Q: How can an antibody grip a helix and its neighbouring loops and strands, where greasy side chains sit among amides and charges that need partners once water is displaced? The target is a DUF1659 domain-containing protein from Alkalibacillus.

Target sequence: MAQKIDSQLQLIYQTGVDGEGNSVFKTQRYNNVKPEATNDQVMTVAQALSNLCDHALSEAVRQDDTLLVGDQN

Starting antibody Fv: VH: QVQLVQSGAEVKKPGASVKVSCKASGYTFTKHTISWVRQAPGQGLEWMGWITPLSGYTSYNQKLQGRVTMTTDTSTSTAYMELRSLRSDDTAVYYCAREPGGGSLALDYWGQGTLVTVSS VL: DIVMTQSPDSLAVSLGERATINCKSSQSLYIDLLDKNLLTWYQQKPGQPPKLLIYWASTRASGVPDRFSGSGSGTDFTLTISSLQAEDVAVYYCQSNASLPFTFGQGTKLEIK

Structure prediction before any mutation:
Amino acid sequence: MAQKIDSQLQLIYQTGVDGEGNSVFKTQRYNNVKPEATNDQVMTVAQALSNLCDHALSEAVRQDDTLLVGDQN
Amino acid sequence: QVQLVQSGAEVKKPGASVKVSCKASGYTFTKHTISWVRQAPGQGLEWMGWITPLSGYTSYNQKLQGRVTMTTDTSTSTAYMELRSLRSDDTAVYYCAREPGGGSLALDYWGQGTLVTVSS
Amino acid sequence: DIVMTQSPDSLAVSLGERATINCKSSQSLYIDLLDKNLLTWYQQKPGQPPKLLIYWASTRASGVPDRFSGSGSGTDFTLTISSLQAEDVAVYYCQSNASLPFTFGQGTKLEIK
């Protein structure tokens, strides 16, 4: 009985370039993502949150923990 | 100050493609997502999709998926929308619009619109 | 997709009177992480692109007169024009920004009675 039990949204921003020309990134993490939220809902939130940041969004990643075996609440 | 200027009206045959341009000025192009919205004559608004200029990320309305491609050229601050395999019900005014910062995802500045007429 | 339904489809209101336009969504537009309802109102006059009026259900965009206000939460939203002016004749649209794809209501045509 596979069910998502926890979801985290990670927003990865490009914050600059180092002295060797490599991109520099910063990650913001949000743990209060409802597991049942669709990716379409999560992506709108990701875009909205990224628009509050002074840096451009490079990636948005959804990380889910899925229960494969065990009791469910 | 913020301005979005679109390419001119087009007349197309069914089965052809159209590519509409949207040149932005008065703001940092790479910091704002561009959405495309269309409006058939006498009808309401339909969101077609968006593109984030820096990353190139796109999301398209599934109603149009497979026929639409959105791109940007950051060196010219220009967004493009290409619609392929045109049908008569694609006749509409096509708008580009900017999403402001601040998390609303609203569209604060709009281009003047581009009429695309598809007729046999 | 989130379905946005406006009511009425058209209305006529006397100058200086209150106009009220309703918008109902098929799903809640409240986003916990933002603590906002991602509902937007636009005004469109003939031959012009839409103009942003209200975002986050109740926040007026820059340059929008105080007579325009938005209210509501969840699935039920209202645009109010407290004292109708002649220049307010337009079609008004609500839009959901709470999930992709973004969707508009069918529009409400506002006329002078």

A: It must match both shape and polarity. Every structure and binding verdict here comes from computation, not measurement. Numbering is sequential along each chain; antibody residues are marked heavy or light, and all others are the target's.

Q: What does heavy G101L do in CDR-H3?

A: Predicted affinity rises, making this mutant the working design. The starting antibody has no reliable placement, and the new leucine only grazes N51, so contacts hardly explain the gain. Replacing glycine may restrain the loop.

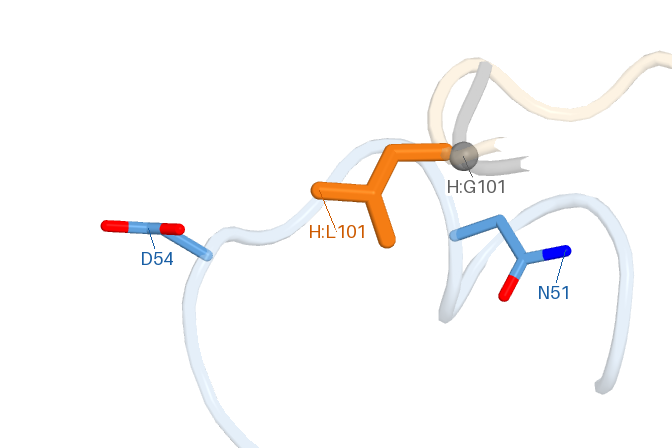
Heavy G101L near N51 and D54, with old side chains gray, new ones orange and target residues blue. Each close-up shows one of several predicted models, with close polar atoms joined by dashes; the text follows the consensus of the predictions, so the two can differ.

Q: And heavy S55T with heavy Y57F, in CDR-H2?

A: The pair is predicted to stabilize the complex and is kept. Serine merely brushes L57, whereas threonine hydrogen-bonds to its backbone and rests against Q14 and A56 through S58. Phenylalanine retains tyrosine's M43 contact and adds L57. An extra methyl and one less hydroxyl plausibly suit this partly nonpolar patch, though neither mutation is isolated.

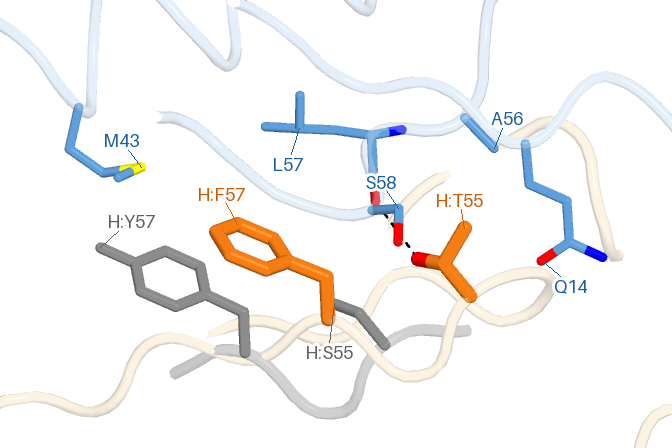
Heavy S55T and Y57F with Q14, M43 and A56 through S58.

Q: What about heavy T33D, T55S, F57L and G102S?

A: Predicted binding is sharply reduced, so the working design stands. Heavy D33 still bonds to Q47, but the smaller CDR-H2 side chains surrender most of their packing, and heavy S102 loses glycine's backbone bonds to N51.

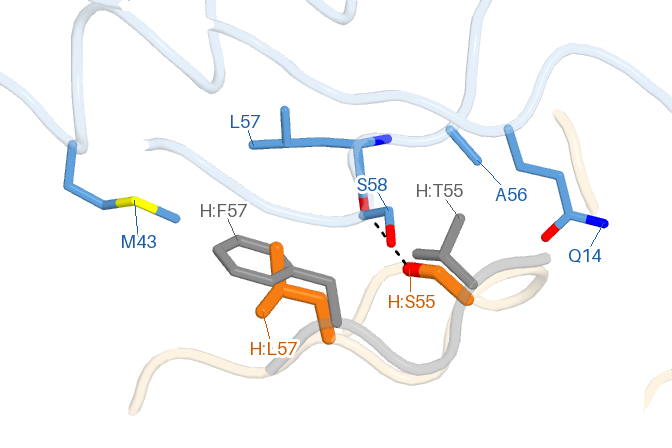
Heavy T55S and F57L with Q14, M43 and A56 through S58.

Q: And heavy G102S alone?

A: Predicted binding is essentially unchanged, and glycine stays. Heavy positions 102 and 103 lose their N51 bonds, while light L33 gains contact with V45. This mutation alone therefore seems insufficient to explain the previous drop.

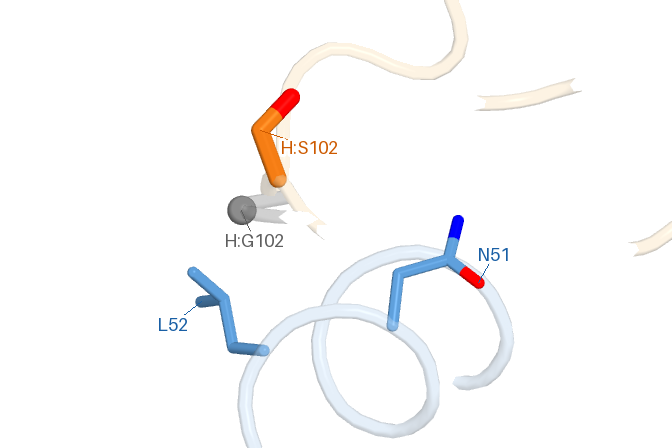
Heavy G102S beside N51 and L52.

Q: How do heavy T55S, P100A and G102D fare with light D35N?

A: Predicted affinity holds about level, and none is adopted. Heavy S55 and A100 preserve the bonds to L57 and N51, respectively, while heavy D102 loses its hold on N51. Light position 35 stays disengaged. New packing by heavy L101 and light L33 may compensate.

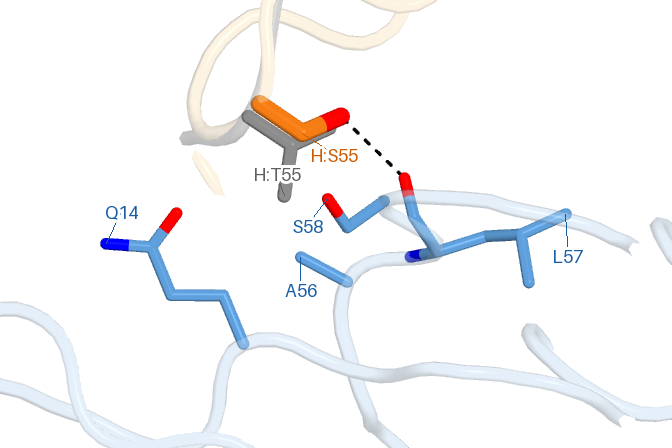
Heavy T55S with Q14, A56, L57 and S58.

Q: What happens with heavy E99F in CDR-H3?

A: It is predicted to destabilize the complex severely and is dropped. Glutamate hydrogen-bonds to both Q47 and N51, whereas the mutant cannot be placed reliably. A bulky ring with no donor or acceptor probably leaves those amides unsatisfied.

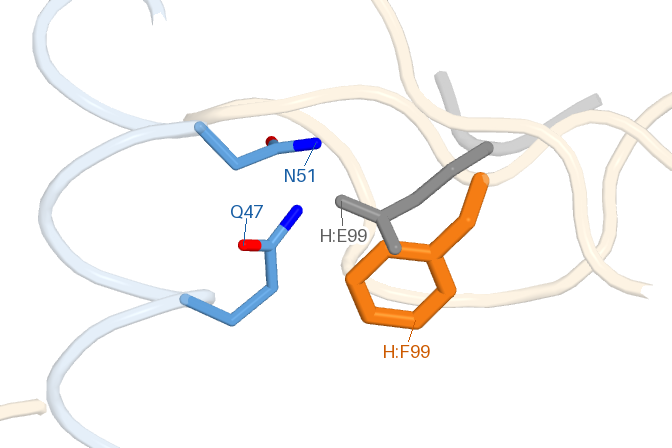
Heavy E99F, overlaid on the working design's pose, near Q47 and N51.

Q: And heavy E99P, P100A and G103E with light D32V?

A: Predicted affinity falls, so these are set aside. All three heavy positions lose their hydrogen bonds to the helix, and valine touches K34 without aspartate's salt bridge. Heavy E103 gains packing against A48 and L52, apparently too little to repay the polar losses.

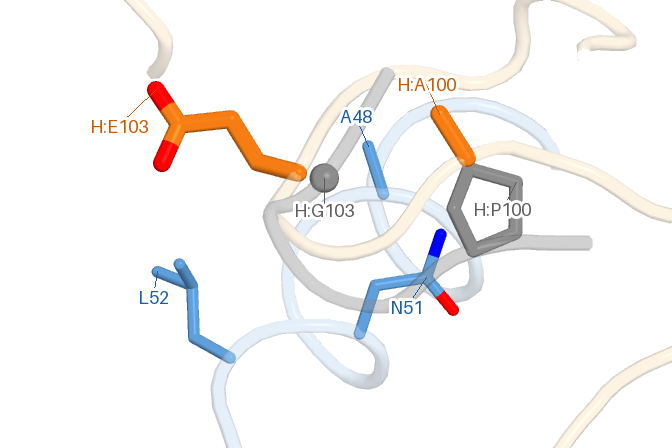
Heavy G103E and P100A with A48, N51 and L52.

Q: What of heavy E99Q with light L38F, N97Q and F102L?

A: Together they are predicted to boost binding, and all join the working design. Heavy Q99 keeps the Q47 and N51 bonds, perhaps avoiding the cost of burying a charge. Light F38 reaches A48, where leucine has no stable contact, and light Q97 gains a backbone hydrogen bond with T44, although light L102 largely withdraws from that residue. No single mutation can be credited.

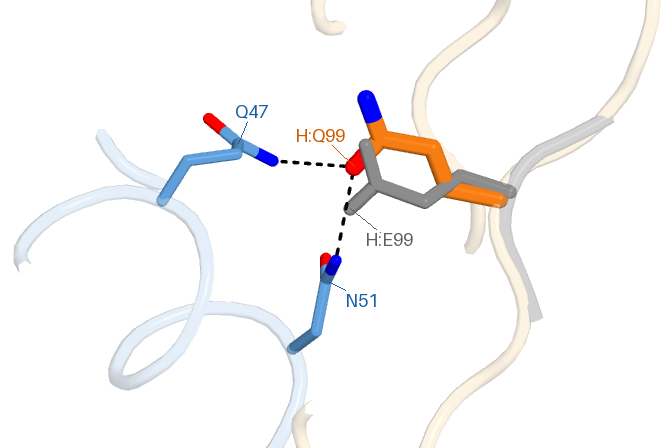
Heavy E99Q beside Q47 and N51.

Q: Next, heavy G102T and G103I with light S99K and L100F?

A: Predicted affinity falls steeply, and none is retained. In the working design, heavy G102 and light L100 bond backbone to backbone with N51 and D40, respectively; the mutant has no dependable binding mode. Larger side chains may obstruct such close approaches.

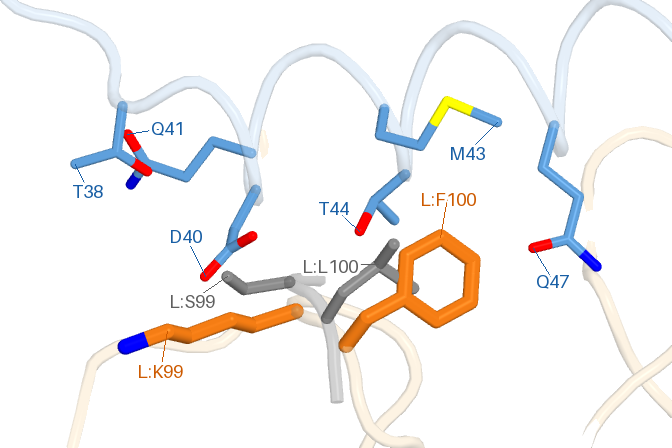
Light L100F and S99K near D40, Q41, M43 and T44.

Q: How about heavy L54H with light S99R?

A: This pair is predicted to diminish binding and is left behind. Histidine keeps leucine's A56 contact but loses Q14, and heavy K31 loses its salt bridge to D54. Arginine adds D40 to serine's Q41 contact, without a net benefit for the pair.

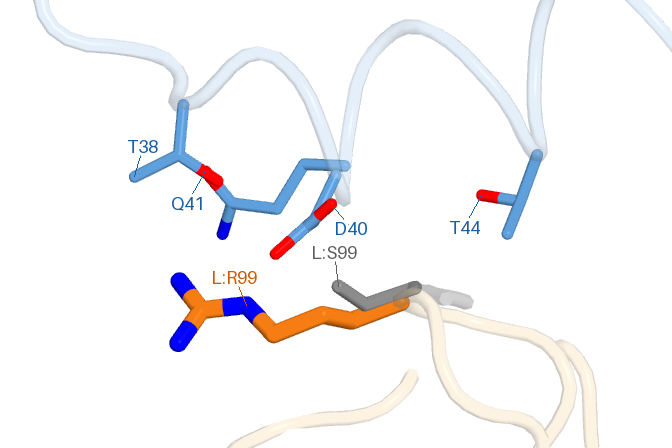
Light S99R with T38, D40, Q41 and T44.

Q: And heavy L54W, F57K and G103P with light S99G?

A: Predicted binding is reduced, leaving the working design in place. Lysine bonds to the S58 backbone but abandons phenylalanine's packing against M43 and L57. Tryptophan loses Q14, and heavy T55 loses its L57 bond. A loosened CDR-H2 may outweigh proline's new packing against L52.

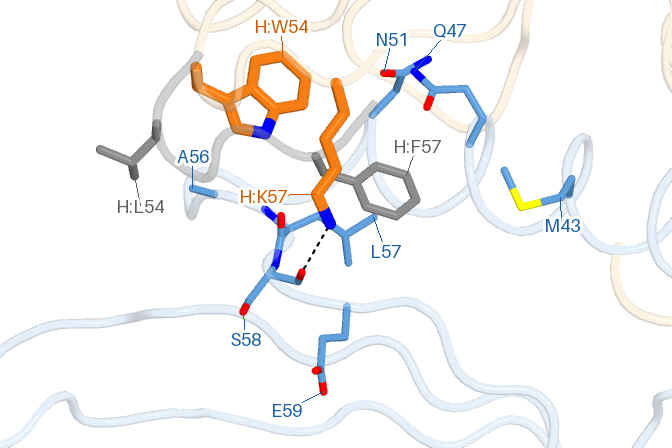
Heavy F57K and L54W near M43 and A56 through E59.

Q: What does light D35N do by itself?

A: Predicted affinity barely moves, so aspartate remains. Neither side chain at this CDR-L1 position engages the target consistently.

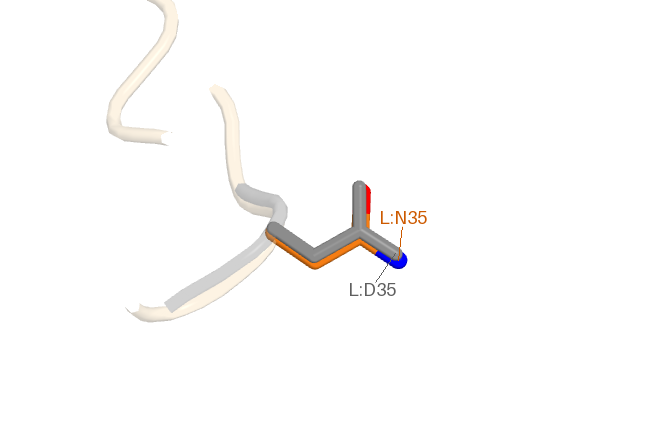
Light D35N, with no target residue close enough to draw.

Q: And heavy K31D in CDR-H1?

A: Predicted binding is about the same, and lysine stays. The charge reversal removes the D54 salt bridge with no replacement, suggesting that this pairing contributes little.

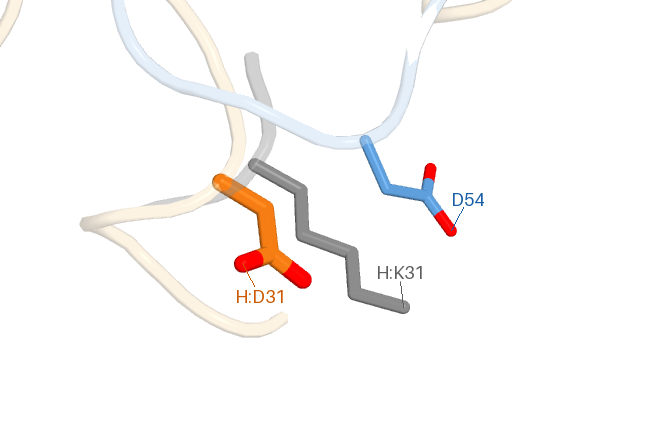
Heavy K31D near target D54.

Q: What follows from heavy L54G?

A: Predicted binding is improved, and the mutation is carried forward. Glycine gives up leucine's Q14 and A56 contacts, while heavy F57 gains A60. Less bulk or greater backbone freedom may let CDR-H2 settle more comfortably.

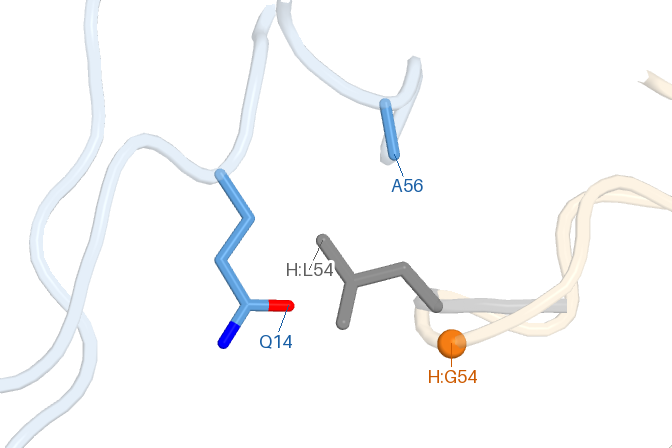
Heavy L54G beside Q14 and A56.

Q: How do heavy T30Q and S104L fare with light D32R and L33K?

A: They are predicted to destabilize the complex greatly and are discarded. The working design pairs light D32 with K34, rests light L33 against N32 and has a backbone hydrogen bond between heavy S104 and N51. Two new positive charges near K34 could be repelled, but the mutant's placement is too uncertain to tell.

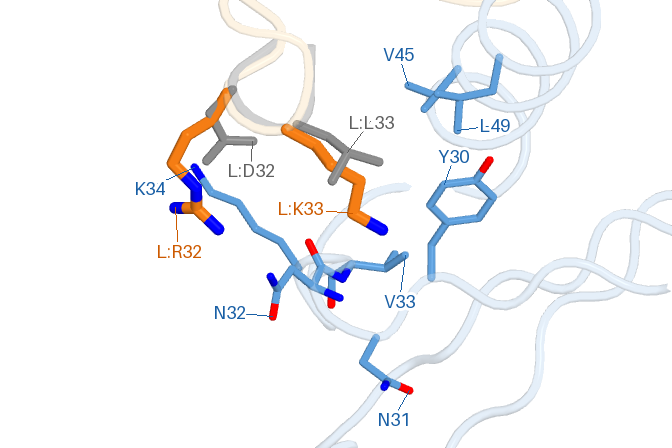
Light L33K and D32R, overlaid on the working design's pose, near N32, K34 and V45.

Q: And heavy T30R?

A: Predicted affinity is little changed, so threonine stays. It only skims A56, and arginine just skims Q14 and A56, as expected of a peripheral position.

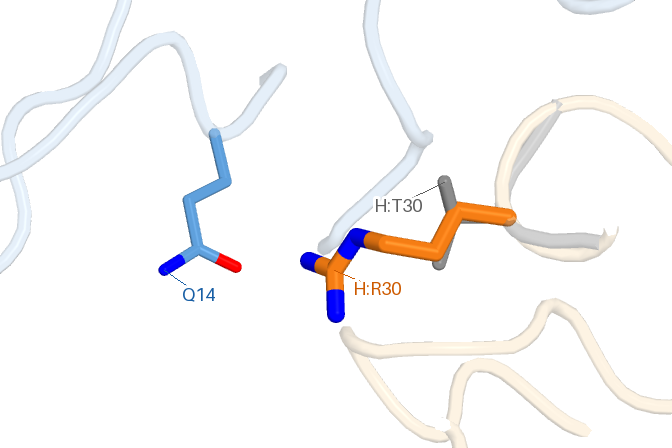
Heavy T30R near Q14.

Q: What about heavy F57M, G102A, G103Y and S104Y?

A: This mutant is predicted to diminish binding drastically and is not adopted. No trustworthy arrangement emerges. It removes the ring spanning M43 and L57 through A60 while enlarging the loop beside N51, and either change could be responsible.

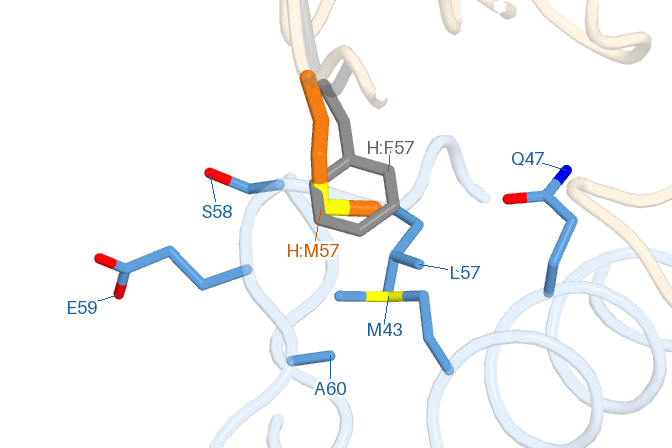
Heavy F57M, overlaid on the working design's pose, near M43 and L57 through A60.

Q: And heavy L105F with light F38M, A98M and L102V?

A: Predicted affinity plunges, and the working design is retained. The original residues meet the helix around T44, Q47 and A48, but the mutant finds no convincing fit. Reshaping this closely packed surface may cause crowding.

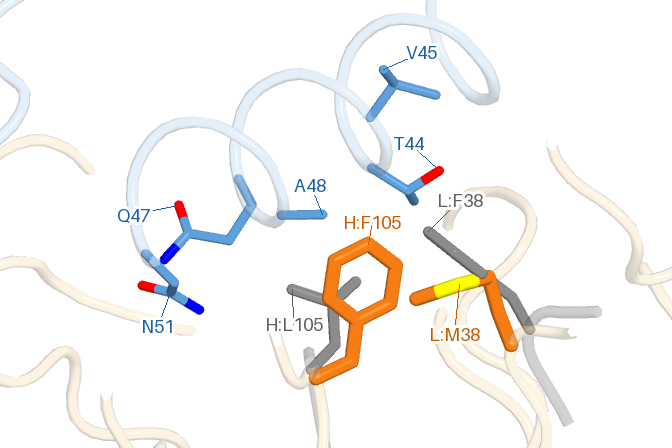
Heavy L105F and light F38M near T44, Q47 and A48.

Q: Which design comes out best overall?

A: It carries heavy L54G, S55T, Y57F, E99Q and G101L with light L38F, N97Q and F102L. Its predicted binding is greatly improved over the start, with a confidently modelled interface.

Final sequence: VH: QVQLVQSGAEVKKPGASVKVSCKASGYTFTKHTISWVRQAPGQGLEWMGWITPGTGFTSYNQKLQGRVTMTTDTSTSTAYMELRSLRSDDTAVYYCARQPLGGSLALDYWGQGTLVTVSS VL: DIVMTQSPDSLAVSLGERATINCKSSQSLYIDLLDKNFLTWYQQKPGQPPKLLIYWASTRASGVPDRFSGSGSGTDFTLTISSLQAEDVAVYYCQSQASLPLTFGQGTKLEIK

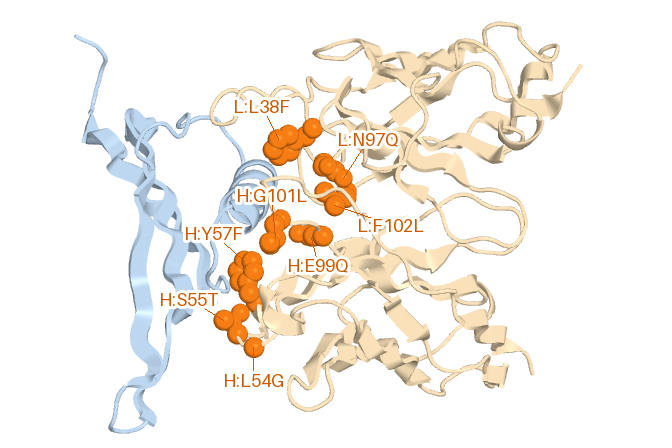
The final complex, with the target pale blue, the antibody pale orange and side chains differing from the start as orange spheres.

Q: So what does this target want from a binder?

A: The predictions favor polar partners for Q47 and N51, surrounded by nonpolar packing. Heavy T33 and Q99 supply hydrogen-bonding groups, while small residues at heavy 102 to 104 accompany backbone bonds with N51. Hydrophobic heavy L105 and light F38 and L100 cover the helix, and acidic light D32 meets K34. Around target L57, the favored combination is threonine at heavy 55, phenylalanine at heavy 57 and glycine at heavy 54.

They disfavor phenylalanine at heavy 99. Less certainly, because these mutations come in groups, they also disfavor bulk at heavy 102 to 105, losing the heavy F57 ring and placing positive charges near K34.